The starting design is a 74-residue minibinder that lays its first helix across a VapC family toxin from a type II toxin-antitoxin system of Pseudomonadota.

Target sequence: MIGIDTNVLVRYLVQDEPQQSAKATKLMESFTNEAQGFISITVLLETTWVLERAYKVGRYDIGQVVNTLLRTSALEIQDADQVHLAVRRFEMATCGFADCLLVEQGRANGCHHTLTFDKKALSAGMVVKWTSGVEPEQEE

Starting binder: MSIIFLNFYILQLTIMEKLAIQMYERARRRRAGSGDPEERRRDLEEERRLYEEIQRLAALRRRAKEELERKQAQ

Co-folded model of the target and the binder:
């Protein structure tokens, strides 16, 4: 099993540097069910962020990238069940993929809520306590 | 080519096409706002190159989608 770095995955997806993109393609196509590539949560978050911010890739295509990675049997995706749930959340949200994944990671670890300072993250299911100044009383 | 790798290829072409469109639009905006003839000339050359690239990528993506449909119908 071989780990895949963010730069390798981005070169594969974007095909914007001919020499490195060709090497990335050869590597990605070399993986099998018996000799898998590994993609960590860190790599997924960095990749989706880079696609959105540096390459201005839209939400639909980012979701399709993650879904296609999940469907690739030659790739082992860290916490794939959490990632799958995060994509479904992302499809219904207006925030970034990372917010959706943070919510699903929290849920998988027994968190009742995920707190944020960013109102844009509310569409992922996060909670913003400080932005109202005075919050209603909440359960302990 | 397998269905999964054909899906990746279509994603690659989609991303490349969208990037080329963004670069094309930026070059057009720079040219519209520039009084410098050298900057305008360079932006015109970039626009022409990017327009051709967009057309090439769109054609490749259309063919790849047709191939995917054929494989999925089997």
């Amino acid at each position: 099993m071989i780990g895949i770095d963010t730069n390798v995955l981005v070169r594969y997806l974007v095909q914007d540097e001919p020499q490195q993109s060709a090497k990335a393609t050869k590597l990605m196509e070399s993986f099998t069910n018996e000799a898998q590539g590994f993609i960590s949560i860190t790599v997924l978050l960095e990749t989706t962020w880079v696609l959105e911010r540096a390459y201005k890739v839209g939400r639909y295509d980012i979701g399709q990238v993650v879904n296609t990675l999940l469907r690739t049997s030659a790739l082992e995706i860290q916490d794939a069940d959490q990632v799958h749930l995060a994509v479904r959340r992302f499809e219904m949200a207006t925030c970034g993929f990372a917010d959706c994944l943070l919510v699903e990671q929290g849920r998988a670890n027994g968190c009742h809520h995920t707190l944020t300072f960013d109102k844009k993250a509310l569409s992922a299911g996060m909670v913003v306590k400080w932005t109202s100044g005075v919050e209603p009383e909440q359960e302990e | 080519m397998s269905i999964i790798f054909l899906n990746f290829y279509i994603l690659q072409l989609t991303i490349m096409e969208k990037l080329a469109i963004q670069m094309y639009e930026r070059a057009r905006r720079r040219r519209a706002g520039s009084g410098d003839p050298e900057e305008r000339r360079r932006d015109l050359e970039e626009e022409r190159r990017l327009y051709e690239e967009i057309q090439r990528l769109a054609a490749l993506r259309r063919r790849a989608k047709e191939e995917l449909e054929r494989k999925q119908a089997q």

Near the start of that helix, binder Ile4 rests on target Arg71 and Thr72, and binder Phe5 on target Glu29. Binder Phe8 sits among target Tyr12, Thr68, Leu69 and Thr72, while binder Leu11 covers target Gln64, Val65 and Thr68. Binder Gln12 hydrogen-bonds to the backbone of target Tyr12. Farther along, binder Ile15, Met16, Leu19 and Gln22 span target Val14, Gln15 and Tyr55 through Val57, and binder Lys18 forms a salt bridge with target Asp61.

All structures and binding effects here are computed estimates, presumably reasonable but never measured.

## M16Q/L19F

Is predicted binding enhanced by M16Q/L19F? Yes, and this mutant becomes the parent sequence, the base for edits until another surpasses it. Binder Met16 lay against target Gln15, whereas Gln16 only grazes that residue and its neighbor Val14. Binder Phe19, like the leucine before it, leans on target Tyr55. Either aromatic packing or a more polar interface edge might help, but the edits are not tested apart.

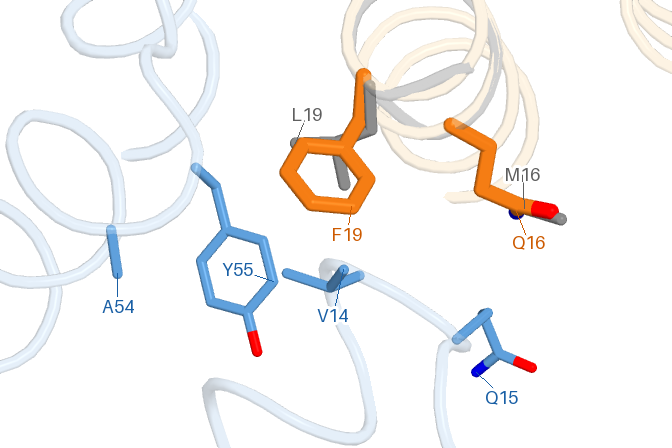
L19F and M16Q are shown with old side chains gray, new ones orange, and target Val14, Gln15, Ala54 and Tyr55 blue. Only one of the repeated predictions is pictured each time, with dashes for its possible hydrogen bonds; the text counts only contacts that most of the models share.

## F8L/L11F/F19W

Would F8L/L11F/F19W make the binder hold on more firmly? No, far less firmly, by prediction. The three original side chains reached from target Tyr12 across Val65 to Tyr55, but the mutant cannot be placed reliably. Redistributing their bulk may spoil the fit, though no single edit can be blamed.

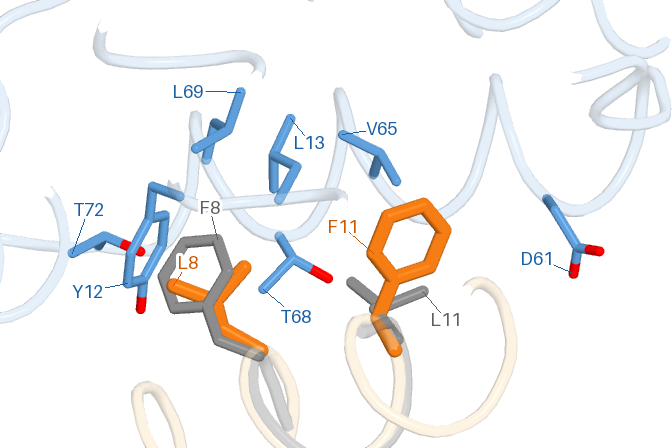
F8L and L11F appear with target Tyr12, Val65, Thr68 and Leu69.

## N7E

Relative to the parent sequence, is N7E a tighter or a looser binder? Tighter, as modelled, and the edit is carried forward. Binder Asn7 only brushed target Thr68 and Arg71, while Glu7 forms a salt bridge with that arginine. Pairing opposite charges probably explains the gain, although binder Phe5 also picks up target Met28.

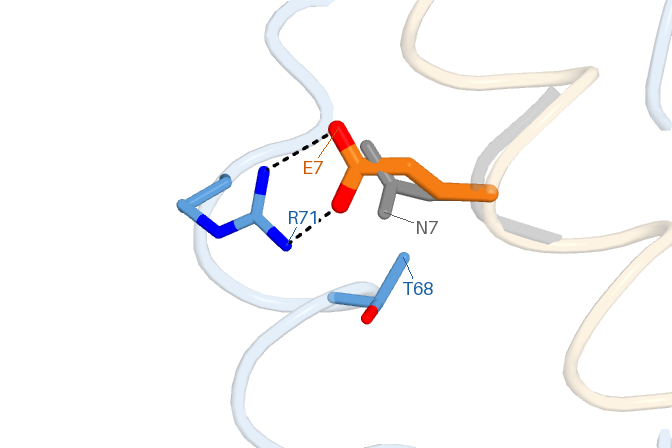
N7E is drawn beside target Thr68 and Arg71.

## F8H/F19I/Q22H

Does F8H/F19I/Q22H enhance binding? Yes, in the prediction, and all three edits join the parent sequence. Binder His8 gives up phenylalanine's contacts with target Leu13 and Leu69, but its polar ring hydrogen-bonds to target Tyr12 and Thr72. Branched binder Ile19 reaches target Val14 and Val57 as well as Tyr55. Binder His22 stays against target Lys56 without glutamine's backbone hydrogen bond. The new bonds and wider packing plausibly outweigh the losses, which include contacts from binder Ile4 and Ile15, but the credit cannot be divided.

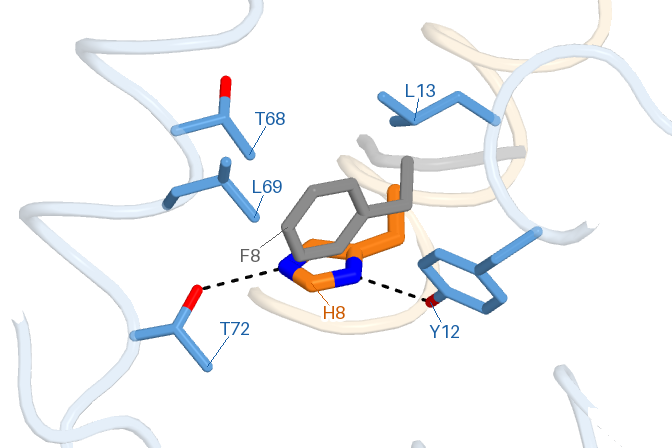
F8H is shown among target Tyr12, Leu13, Thr68, Leu69 and Thr72.

## I4H/L11K/Q12E

With I4H/L11K/Q12E, would the grip be firmer? No, it is predicted to be much weaker. No trustworthy pose emerges, so the new contacts are unknown. Placing charges where binder Leu11 covered target Val65 and binder Gln12 bonded to the target backbone could be costly, since charged groups resist leaving water.

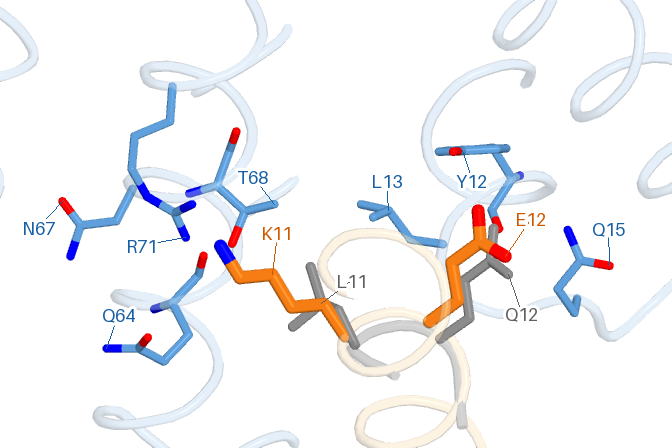
Q12E and L11K are laid onto the earlier design's pose, near target Tyr12, Gln15, Gln64 and Thr68.

## I4M/Q12D/I19T

Is I4M/Q12D/I19T tighter or looser than the parent sequence? Far looser, as computed. Binder Met4 keeps isoleucine's partners, but the short Asp12 loses the bond to the backbone of target Tyr12. Binder Thr19 retains target Tyr55 while letting go of Val14 and Val57. Both losses may contribute.

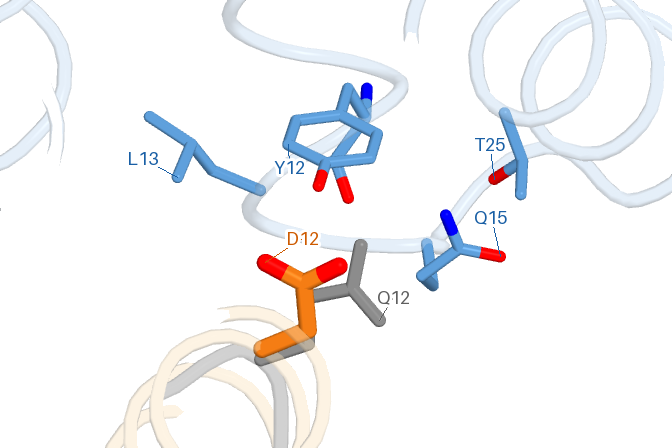
Q12D appears with target Tyr12, Leu13, Gln15 and Thr25.

## Q16G

Is binding enhanced by Q16G? No, predicted binding is essentially unaltered, and the parent sequence stands. Binder Gln16 rested on target Gln15, whereas glycine makes no lasting contact, suggesting that this packing adds little.

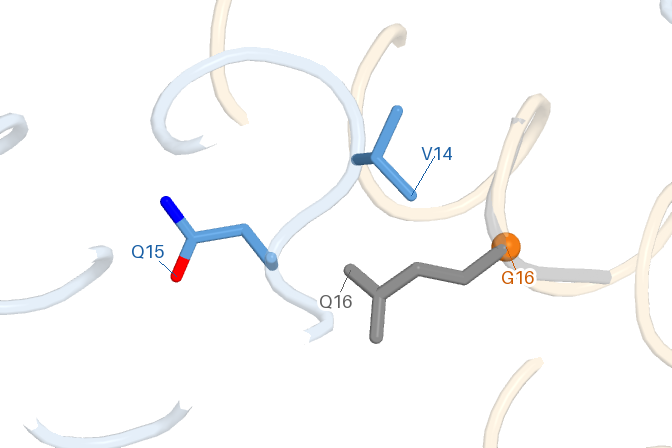
Q16G is drawn beside target Val14 and Gln15.

## Q12S/Q16N

Would Q12S/Q16N hold the target more firmly? No, less firmly in the model. Binder Ser12 bonds to the backbone of target Leu13 instead of Tyr12, and binder Asn16 to that of target Val14. Both glutamines' packing disappears, however, and binder Ile15 loses target Val14. The new hydrogen bonds apparently fail to compensate.

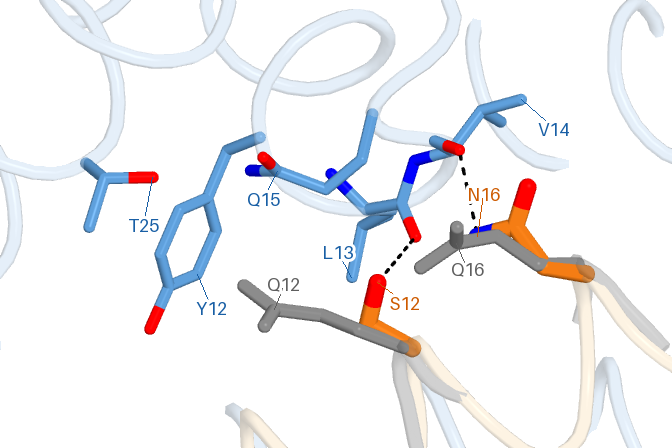
Q12S and Q16N appear with target Tyr12, Leu13, Val14 and Gln15.

## E7A

Does E7A bind more tightly or more loosely than the parent sequence? More loosely, by prediction. Binder Ala7 cannot form the salt bridge to target Arg71 and finds no other stable partner. Together with N7E, this supports a real role for the charge pair in the model.

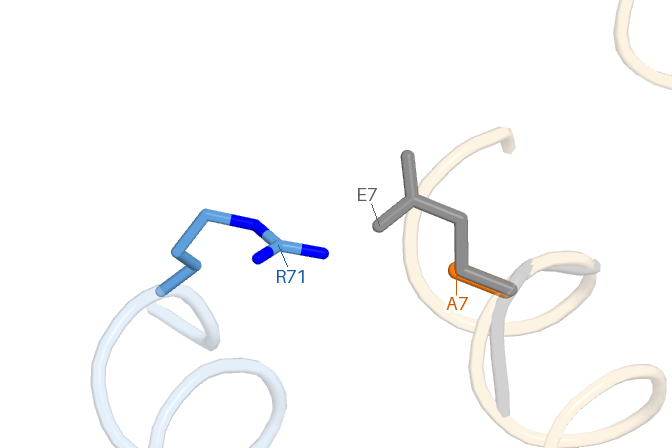
E7A is shown next to target Arg71.

## Q12H

Does Q12H enhance binding? No, computed binding is greatly diminished. Binder His12 keeps the bond to the backbone of target Tyr12 and still touches target Leu13 and Gln15. Elsewhere, binder Phe5 loses target Met28 and binder Ile15 gains target Leu13. These contacts do not explain so large a drop; perhaps a rigid ring fits less comfortably than flexible glutamine.

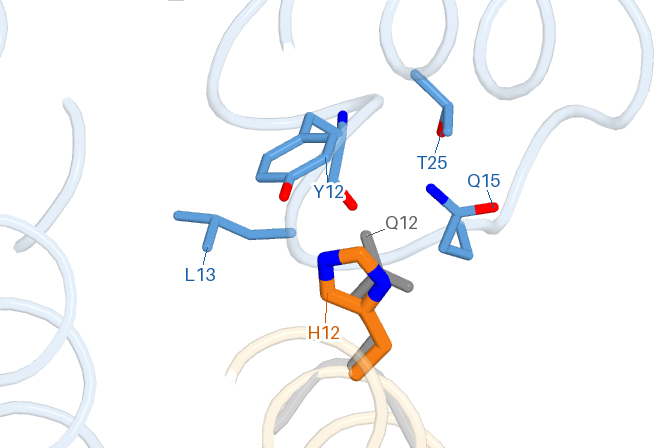
Q12H is drawn with target Tyr12, Leu13, Gln15 and Thr25.

## T14R/H22Q

If it carried T14R/H22Q, would the binder hold on more firmly? No, about as firmly as before in the prediction, so neither edit is kept. Binder Thr14 skimmed target Asp61, whereas Arg14 forms a salt bridge with it and meets target Tyr60. Binder Gln22 regains its bond to the backbone of target Lys56. These polar links may only repay the cost of shedding water.

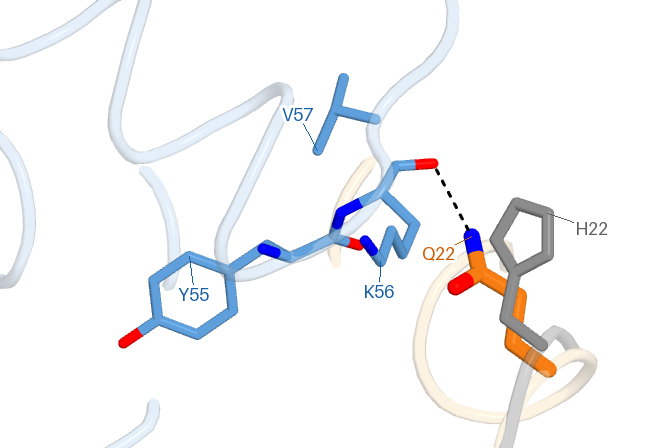
H22Q appears beside target Tyr55, Lys56 and Val57.

## Q12E/T14S

Against the parent sequence, is Q12E/T14S tighter or looser? Much looser, as modelled. Binder Ser14 grazes target Asp61 just as threonine did. Binder Glu12 still hydrogen-bonds to target Tyr12, but no longer to its backbone, and loses target Gln15. Glutamate lacks glutamine's amide donor, making it the likelier cause, though it is not tested alone.

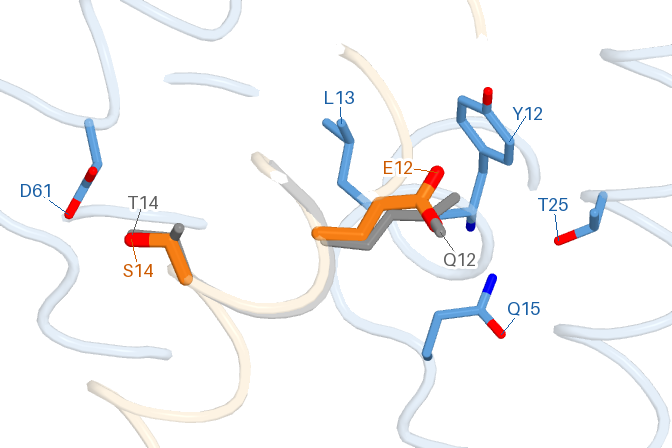
Q12E and T14S are shown with target Tyr12, Leu13, Gln15 and Asp61.

## I4F/Q12M

Is binding enhanced by I4F/Q12M? No, it is predicted to fall sharply. Binder Met12 lies against target Tyr12, Leu13 and Gln15 without the backbone hydrogen bond, while binder Phe4 keeps target Thr72 but loses Arg71. Either edit could be responsible.

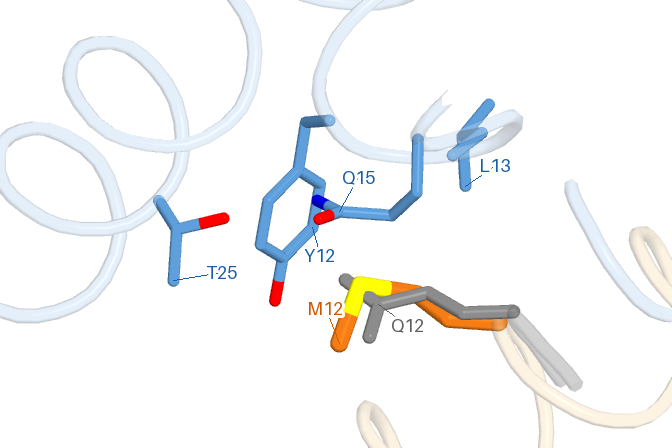
Q12M is shown among target Tyr12, Leu13, Gln15 and Thr25.

## Q16D

Would Q16D give a firmer hold? No, the computed hold is weaker. Binder Asp16 trades packing on target Gln15 for glancing contact with it and target Val14. Since glycine is tolerated here, the trouble is more likely the added negative charge than the lost packing.

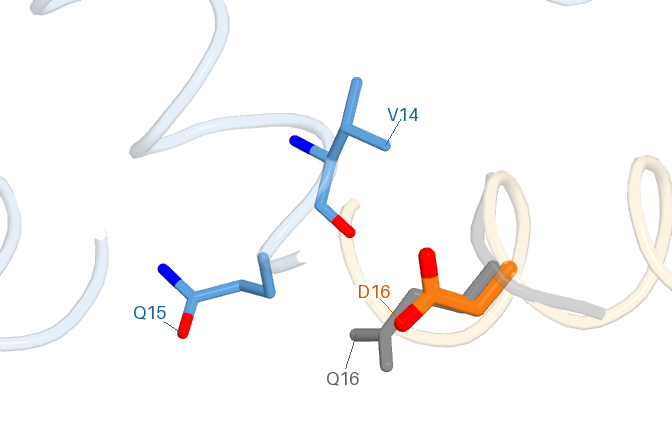
Q16D appears next to target Val14 and Gln15.

## I4K/F5Y/Q16N

Is I4K/F5Y/Q16N a tighter or a looser binder than the parent sequence? Far looser, by prediction. Binder Tyr5 and Asn16 gain bonds to the backbones of target Glu29 and Val14, respectively. However, binder Lys4 only skims target Thr72 and Ala74, and binder Glu7 loses its salt bridge to target Arg71. Repulsion between the lysine and that arginine is one possible cause.

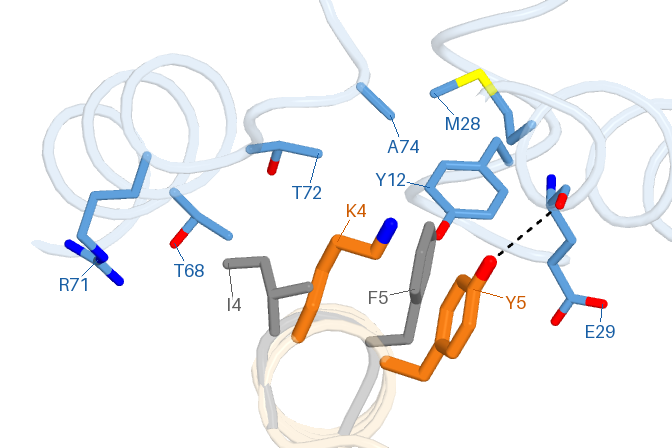
F5Y and I4K are drawn with target Met28, Glu29, Arg71, Thr72 and Ala74.

## L11E

Does L11E enhance binding? No, predicted binding is severely diminished. Binder Leu11 nestled against target Gln64, Val65 and Thr68, and with glutamate there the binder has no dependable placement. This lone edit suggests that the patch needs nonpolar cover and accepts a charge poorly.

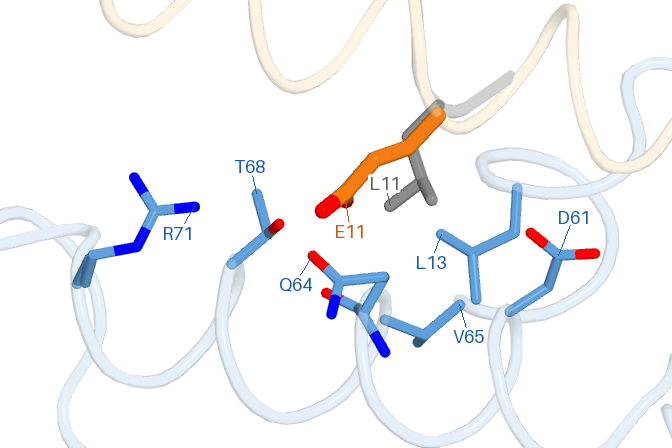
L11E is laid onto the earlier design's pose, near target Leu13, Gln64, Val65 and Thr68.

## I15V

With I15V, would the binder hold on more firmly? No, about as firmly in the model, and the parent sequence keeps isoleucine. Binder Val15 still meets target Val14, which apparently suffices even though binder Phe5 and Gln12 shed some packing.

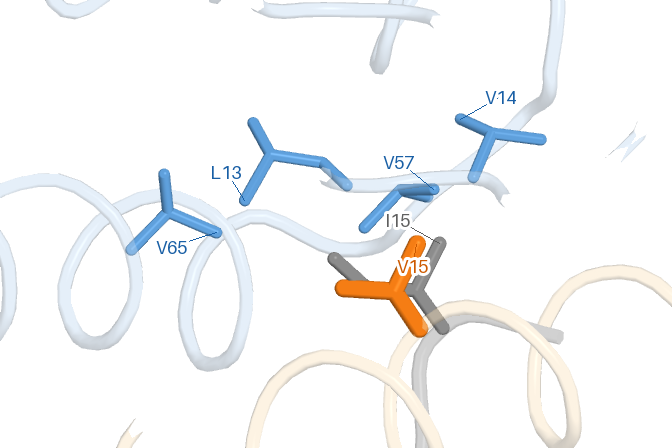
I15V is shown with target Leu13, Val14, Val57 and Val65.

## F5L/E7D/I15V

Relative to the parent sequence, is F5L/E7D/I15V tighter or looser? Neither; expected affinity is about the same, and the edits are not kept. Binder Leu5 loses target Met28 and only brushes target Glu29, but binder Asp7 preserves the bridge to target Arg71, and binder Val15 stays on target Val14. A shorter acid seems adequate, and the ring at binder position 5 appears dispensable in this combination.

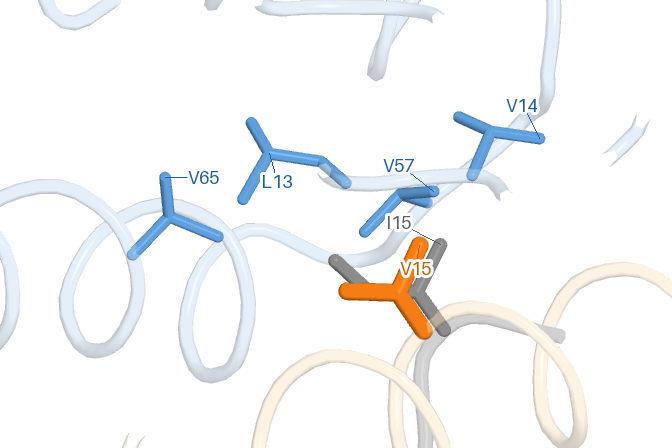
The I15V edit of this mutant appears among target Leu13, Val14, Val57 and Val65.

## The resulting design

The best design overall is the one reached with F8H/F19I/Q22H. It differs from the start by N7E/F8H/M16Q/L19I/Q22H and is predicted to bind far better, through a confidently modelled interface.

Final binder: MSIIFLEHYILQLTIQEKIAIHMYERARRRRAGSGDPEERRRDLEEERRLYEEIQRLAALRRRAKEELERKQAQ

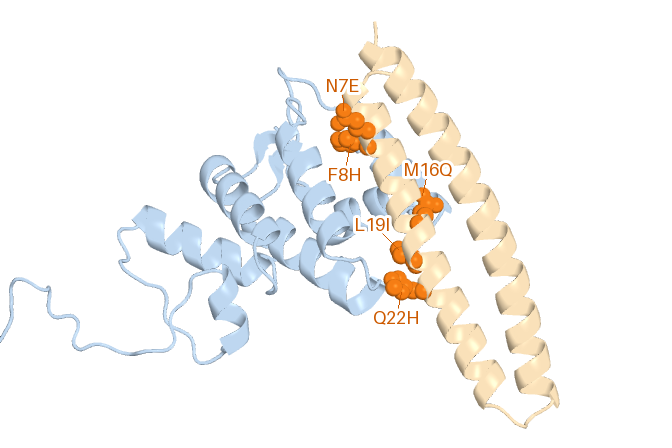
The whole final complex shows the target in pale blue and the binder in pale orange, with side chains that differ from the start as orange spheres.

For this target, the predictions favor a helix anchored by binder Leu11, nonpolar against target Val65, and binder Gln12, whose neutral amide bonds to the backbone of target Tyr12. Every mutant replacing either fares worse. They also favor an acid at binder position 7, facing target Arg71. A hydrogen-bonding ring at binder position 8 and branched nonpolar side chains at 4 and 19 look suitable, though that evidence comes from combined edits.

Binder positions 5, 14, 15, 16 and 22 allow some variation. The predictions argue against a charge at binder position 11, an acid at 16, and trading away the glutamine at 12, even for a side chain that seems to make the same contacts.